# Nanobody substitutions against a DoxX family membrane protein

Target, a DoxX family membrane protein: MNENIGHLVALIYGVPFIWIGVKHFIDPEWFEPIVPEILGSARFWVYASGAFEILLGIGIIHPMYRSEAALGMALMLIALYWANLNMWINDIPIGGNTFSNRAHVLRGIIQAALIGAALWIGDWIPSRR

Starting nanobody, numbered sequentially along the chain: QVQLVESGGGLVQPGGSLRLSCAASGFVFSLKWMAWFRQAPGKEREGVSWLKIGYGYTTYVDSVKDRFTISRHNANNTVYLQMNMLKPEDTAIYYCAAKPSPLSLLGAEDFDYWGQGTQVTVSS

The predicted pose of the binder on its target:
Amino acid sequence: MNENIGHLVALIYGVPFIWIGVKHFIDPEWFEPIVPEILGSARFWVYASGAFEILLGIGIIHPMYRSEAALGMALMLIALYWANLNMWINDIPIGGNTFSNRAHVLRGIIQAALIGAALWIGDWIPSRR
Amino acid sequence: QVQLVESGGGLVQPGGSLRLSCAASGFVFSLKWMAWFRQAPGKEREGVSWLKIGYGYTTYVDSVKDRFTISRHNANNTVYLQMNMLKPEDTAIYYCAAKPSPLSLLGAEDFDYWGQGTQVTVSS
Repeated sequence: MNENIGHLVALIYGVPFIWIGVKHFIDPEWFEPIVPEILGSARFWVYASGAFEILLGIGIIHPMYRSEAALGMALMLIALYWANLNMWINDIPIGGNTFSNRAHVLRGIIQAALIGAALWIGDWIPSRR
Repeated sequence: QVQLVESGGGLVQPGGSLRLSCAASGFVFSLKWMAWFRQAPGKEREGVSWLKIGYGYTTYVDSVKDRFTISRHNANNTVYLQMNMLKPEDTAIYYCAAKPSPLSLLGAEDFDYWGQGTQVTVSS
């Protein structure tokens, strides 16, 4: 992998996650409705996931810890898809709106791509040249 | 399946320079980190310098910062350690090490492949 391209891709990937993690602390109420009821306190889980997103985003940007952070990000994205699946199955509104089946399918495709990108950025996917 | 062969050791006066080489052969495309360790007489093996393959990230133990430089030549799978301003305290057997894991665990126990070592002696 070209060293400069790898750093750029890590920035493009990590910075948005840091931003969305900060948003969890600024406006936790926006995120609380999608937390599955079985988990209990929605506010706690919004704050916890926000902290993880910030730490893992920073870790992806740092070349020394990128592999660990990318693995953590992939695992977190898998876990967070449970909340997205809950929203789809129960038709939970976000911002007063519900989403079509097509929008949820697109969300799932994007989620899979983000998981794959994280694993690729962290050098977890075997590269055959 | 990976072999590491060090070279470039020798006797040098204080303030002098040496360049160590570590040639890797075999299943080398699997390697994610390469490193130099050293062991002085009567002391435990200690890490000196580490290089993350691909991104080119390097790090050093504090005692050799600004004096030693680790580098890699992609075409021949060789890692170098340029040692400048050598001190008697740098006298040791220097070992090349490598591992296929990308994780940032960098102790001697975390490296899978080792060379035979090359002696560096800094003496007036």

All structures and effects described here are computed predictions, and none comes from a binding measurement.

## L103F

What does an aromatic ring at binder position 103, in CDR3, do?

Prediction: L103F leaves modelled binding about the same. Phenylalanine keeps leucine's packing against target E68 and W124 and also reaches L71, but the extra contact brings no clear benefit. The starting nanobody remains the template, the best design so far, on which the next is built.

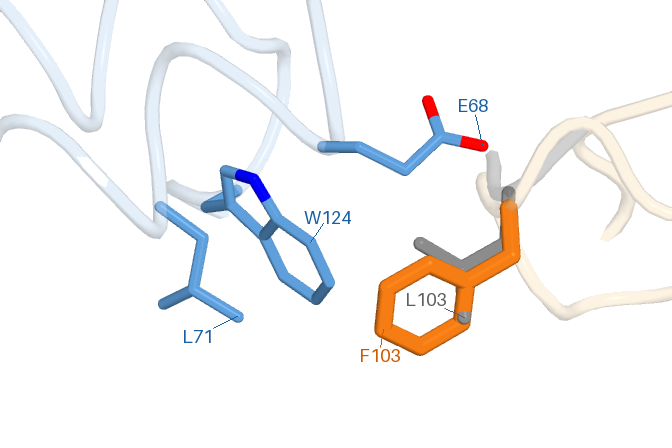
L103F, with the old side chain in gray, the new one in orange and target E68, L71 and W124 in blue. Dashes in these pictures mark polar contacts in a single prediction; only those that persist from model to model count as bonds in the text.

## G54Y, Y55E and P102Q

What happens when two CDR2 substitutions accompany one in CDR3?

Prediction: G54Y, Y55E and P102Q together greatly diminish expected binding. In the template, G54 grazes target E3, Y55 contacts target M1, R66 and I121, and P102 rests on target S67 and W124. The new design cannot be placed reliably, and no single substitution can be blamed. None is kept.

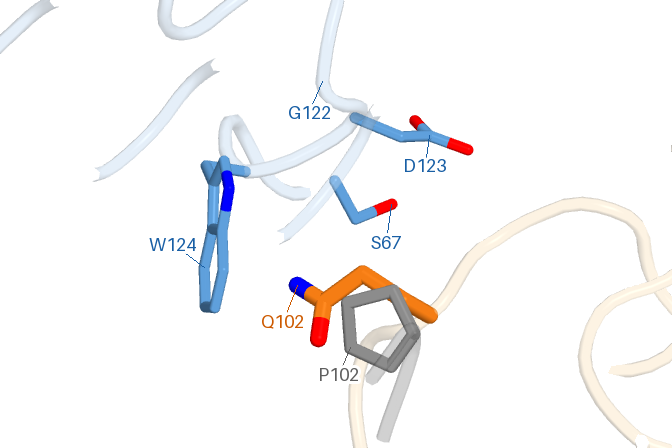
P102Q beside target S67, G122, D123 and W124.

## S104R

How does a long, positive side chain fare at CDR3 position 104?

Prediction: S104R sharply diminishes computed binding. Serine packs against target M64 and hydrogen-bonds to target E68 through both backbone and side chain. Arginine yields no dependable complex, although its charge complements E68, so it may simply be too large. Serine stays.

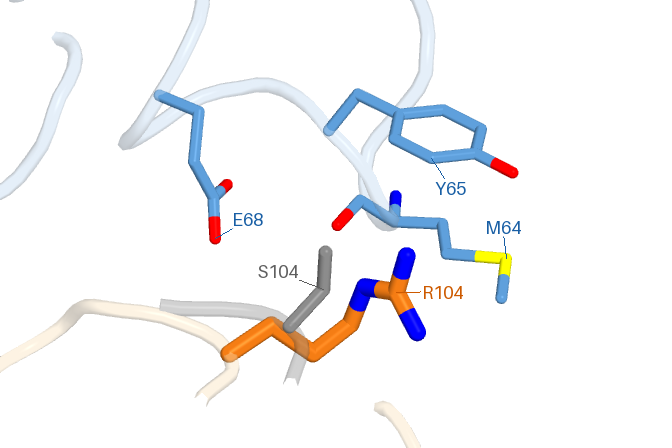
S104R with target M64, Y65 and E68.

## S104P

What if proline takes that serine's place?

Prediction: S104P is expected to diminish binding severely. The binder's position becomes uncertain. Proline has neither a hydroxyl nor a backbone NH, so it probably cannot reproduce serine's hydrogen bonds to target E68. The template is unchanged.

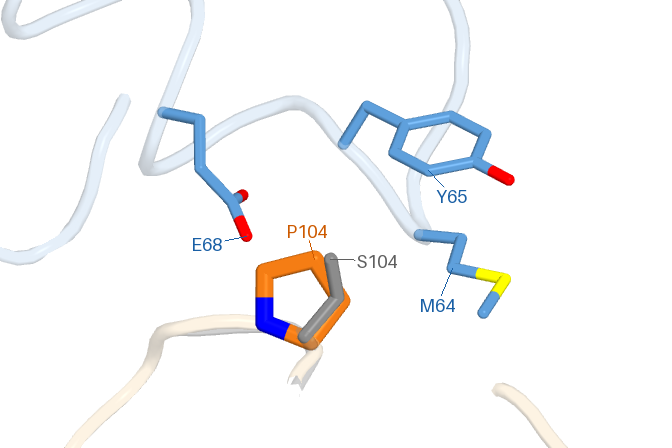
S104P laid onto the template's pose, near target M64, Y65 and E68.

## P102K

What does lysine do at CDR3 position 102?

Prediction: Modelled binding is greatly diminished by P102K. Proline's packing on target S67 and W124 gives way to no trustworthy arrangement. A long, charged chain may fit poorly where the compact ring sits. The substitution is dropped.

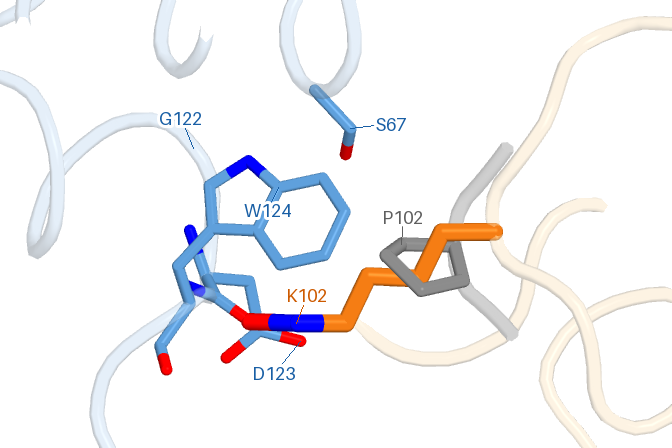
P102K with target S67, G122, D123 and W124.

## Y55W, G56K and S104N

How do larger residues at these CDR2 and CDR3 positions behave together?

Prediction: Y55W, G56K and S104N strongly diminish predicted binding. They alter Y55, which lies against target M1 and R66, G56, which brushes target E3, and S104, which bonds to target E68. No reliable complex emerges, and their effects cannot be separated. All are discarded.

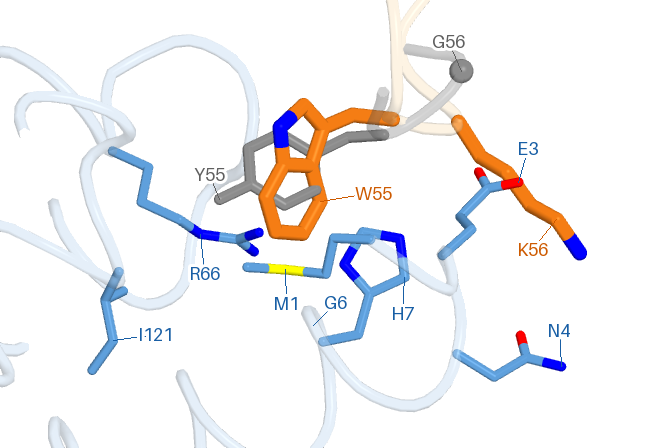
Y55W and G56K overlaid on the template's pose, with target residues including M1, E3, H7 and R66.

## P102N

What follows from asparagine at binder position 102?

Prediction: P102N greatly boosts computed binding. Asparagine preserves proline's packing on target S67 and W124 and adds a hydrogen bond to the backbone of target D123. Its short amide plausibly offers a polar partner at the right distance, which the longer lysine would not.

Elsewhere, binder K32 exchanges packing on target D123 for a hydrogen bond to its backbone. Binder K52 trades its bond to target S67 for a salt bridge with D123, binder Y55 bonds to the target P63 backbone, and binder L103 loses its packing on W124. This design becomes the template.

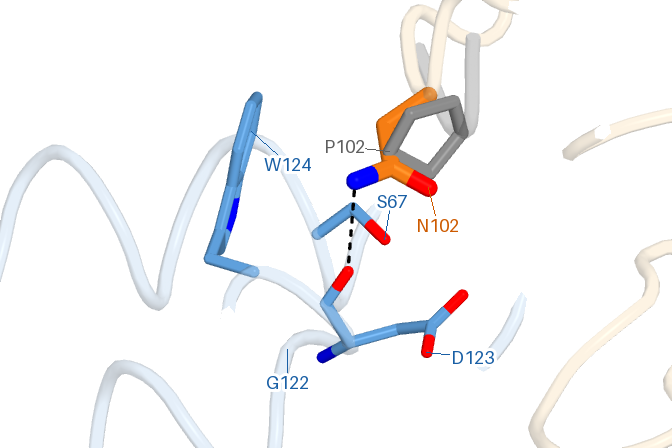
P102N among target S67, G122, D123 and W124.

## Y55N

What happens when a small amide replaces the ring at CDR2 position 55?

Prediction: With Y55N, expected binding is essentially unchanged. Tyrosine packs on target P63, R66 and D123 and hydrogen-bonds to S67 and the P63 backbone. Asparagine retains the P63 bond and meets target H7, through packing and its own backbone. Binder K32 and K52 lose bonds to D123, while K52 regains S67. Gains and losses appear to cancel, and the template keeps tyrosine.

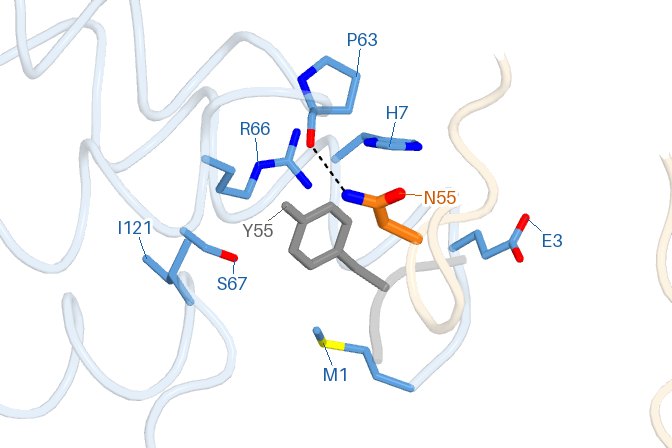
Y55N with target residues including H7, P63, R66 and S67.

## G56V

How does a branched side chain fare in place of this CDR2 glycine?

Prediction: G56V diminishes modelled binding drastically. Glycine only skims target E3, and the valine design has no credible placement, so contacts do not explain the loss. The loop may need glycine's flexibility or small size. Glycine is retained.

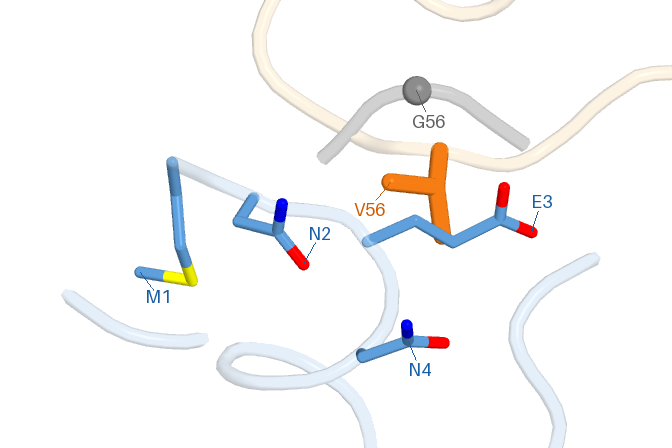
G56V laid onto the template's pose, beside target M1, N2, E3 and N4.

## Y55E

What does glutamate at binder position 55 do on its own?

Prediction: Y55E is predicted to boost binding. Glutamate gives up tyrosine's hydrogen bonds to target P63 and S67, packs against target H7 and P63, and bonds to H7 through its backbone. Binder K52 leaves its salt bridge with target D123 to bond with S67 and the P63 backbone.

Asparagine also reaches H7, without a gain, so glutamate's length or its negative charge near target R66 may matter, although no salt bridge appears there. Y55E joins P102N in the template.

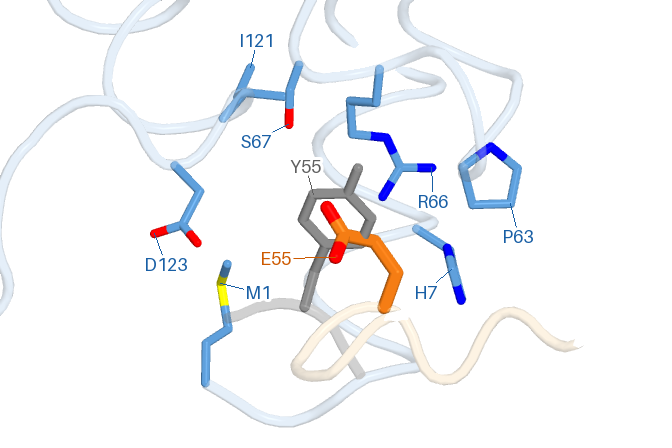
Y55E with target residues including H7, P63, R66 and D123.

## S30A, I53T and G54M

What comes of changing CDR1 position 30 along with two CDR2 neighbours?

Prediction: Together, S30A, I53T and G54M boost expected binding. Position 30 has no lasting target contact before or after. Threonine hydrogen-bonds to target R129, where isoleucine has no steady partner. Methionine replaces glycine's faint touch on target E3 with packing on target D123, R128 and R129, and the backbone of binder F29 also bonds to R129.

Engaging the target's C-terminal end plausibly outweighs the salt bridge that binder K32 loses with D123, but no substitution can be credited alone. All three enter the template.

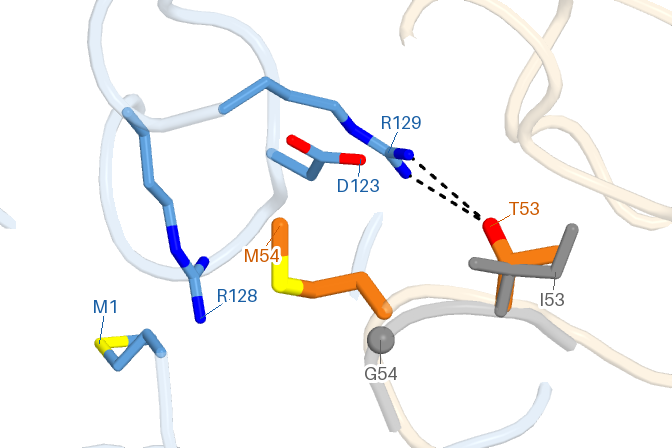
G54M and I53T with target M1, D123, R128 and R129.

## F29W, T53V and S104I

What is the effect of a hydrophobic substitution in each CDR?

Prediction: F29W, T53V and S104I greatly diminish computed binding. Binder W29 packs on target R129 but lacks phenylalanine's backbone bond, and V53 loses threonine's bond to R129. Binder I104 packs on target Y65 and E68, keeping only the backbone bond to E68. Removing two bonding hydroxyls is a likely cost, though individual contributions are unresolved. The template stands.

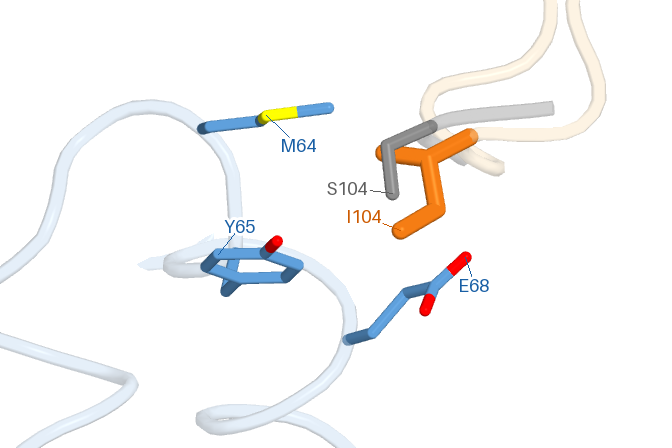
S104I beside target M64, Y65 and E68.

## E55L

What if binder position 55 carries leucine?

Prediction: Modelled binding is sharply diminished with E55L. In the template, glutamate packs on target H7, P63 and R66 and bonds to H7 through its backbone. Leucine yields no convincing complex. Tyrosine, asparagine and glutamate all have polar groups, suggesting that this site disfavors a purely nonpolar side chain. Glutamate stays.

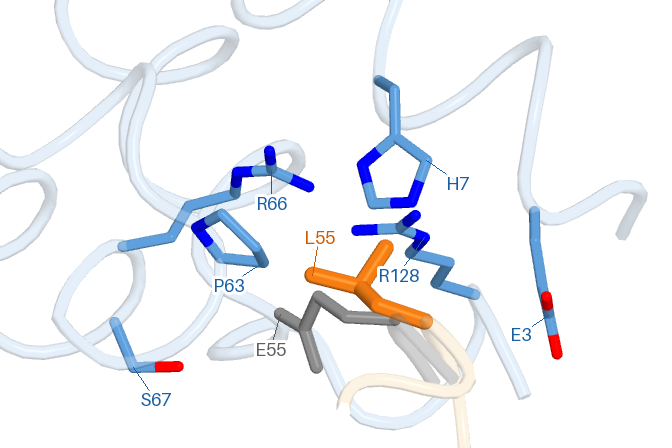
E55L superimposed on the template's pose, with target residues including H7, P63 and R66.

## K52L, N102H and S104L

How does the design respond to two leucines and a histidine across CDR2 and CDR3?

Prediction: K52L, N102H and S104L are expected to diminish binding heavily. Each replaces a hydrogen-bonding residue: K52 bonds to target P63, M64 and S67, N102 to target S67, G122 and D123, and S104 to target E68. The design cannot be positioned with confidence, perhaps because so much of this network changes at once. It is set aside.

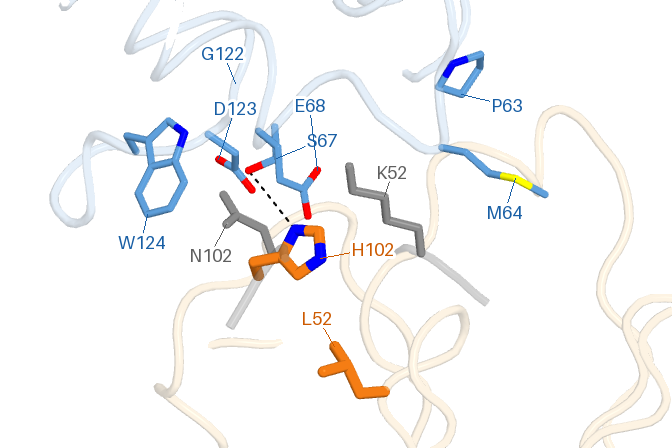
N102H and K52L with target residues including P63, M64, S67, D123 and W124.

## Y57F

What does removing the hydroxyl at CDR2 position 57 do?

Prediction: Y57F makes little difference to predicted binding. Both rings rest against target H62, P63 and M64, which suggests that the ring supplies the useful contact. The template retains tyrosine.

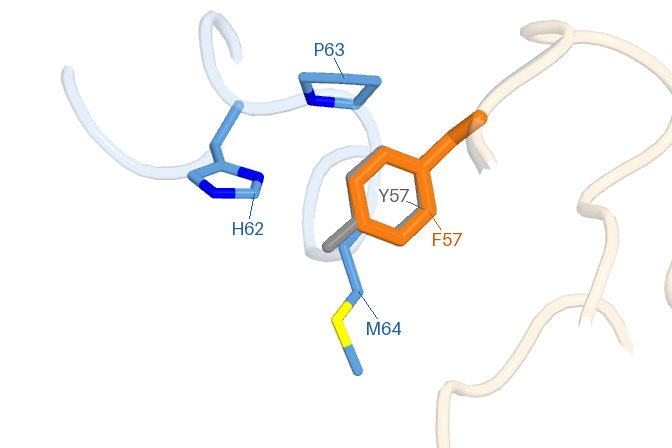
Y57F against target H62, P63 and M64.

## L103I

What happens when the side chain at CDR3 position 103 branches closer to the backbone?

Prediction: Computed binding holds about level with L103I. Isoleucine packs on target E68 and W124 as leucine does, consistent with a site that accepts several hydrophobic shapes. Leucine is kept.

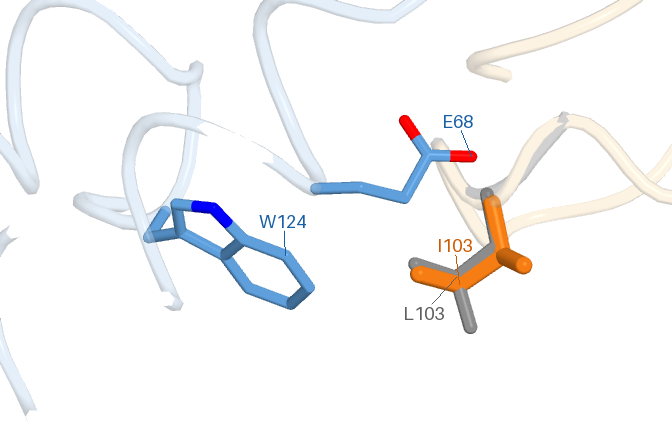
L103I with target E68 and W124.

## S30A, I53T, G54M, Y55E and P102N

The best design overall carries these five substitutions. Its modelled interface is confident, and its predicted binding is greatly boosted over the start.

Final nanobody: QVQLVESGGGLVQPGGSLRLSCAASGFVFALKWMAWFRQAPGKEREGVSWLKTMEGYTTYVDSVKDRFTISRHNANNTVYLQMNMLKPEDTAIYYCAAKPSNLSLLGAEDFDYWGQGTQVTVSS

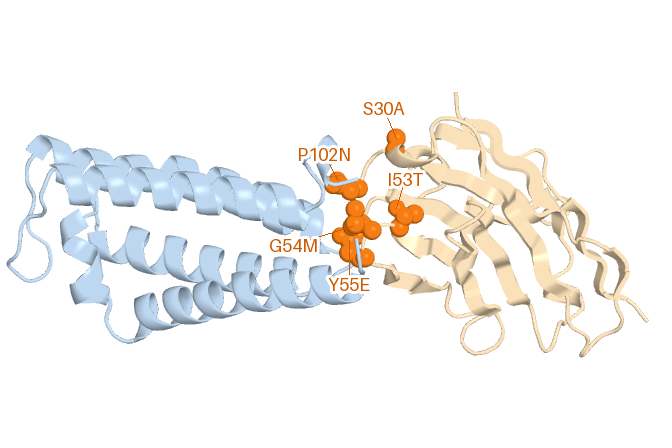
The whole final complex, with the target in pale blue, the binder in pale orange and side chains that differ from the start as orange spheres.

## What this target wants from a binder

In CDR3, the predictions favor short polar side chains flanking a hydrophobic one. Asparagine at 102 bonds to target S67 and the G122 and D123 backbone, while serine at 104 bonds to target E68. Between them, leucine, isoleucine or phenylalanine can cover target W124.

In CDR2, they favor lysine at 52 bonding to target P63, M64 and S67, glutamate at 55 beside target H7 and R66, and an aromatic ring at 57. Threonine at 53 and methionine at 54, favored as part of a group, reach the target's C-terminal end. CDR1 adds backbone bonds from F29 and L31 to target R129, and a bond from K32 to the target D123 backbone.

The predictions argue against lysine at binder position 102, arginine or proline at 104, leucine at 55 and valine at 56, and against removing several hydrogen-bonding side chains at once.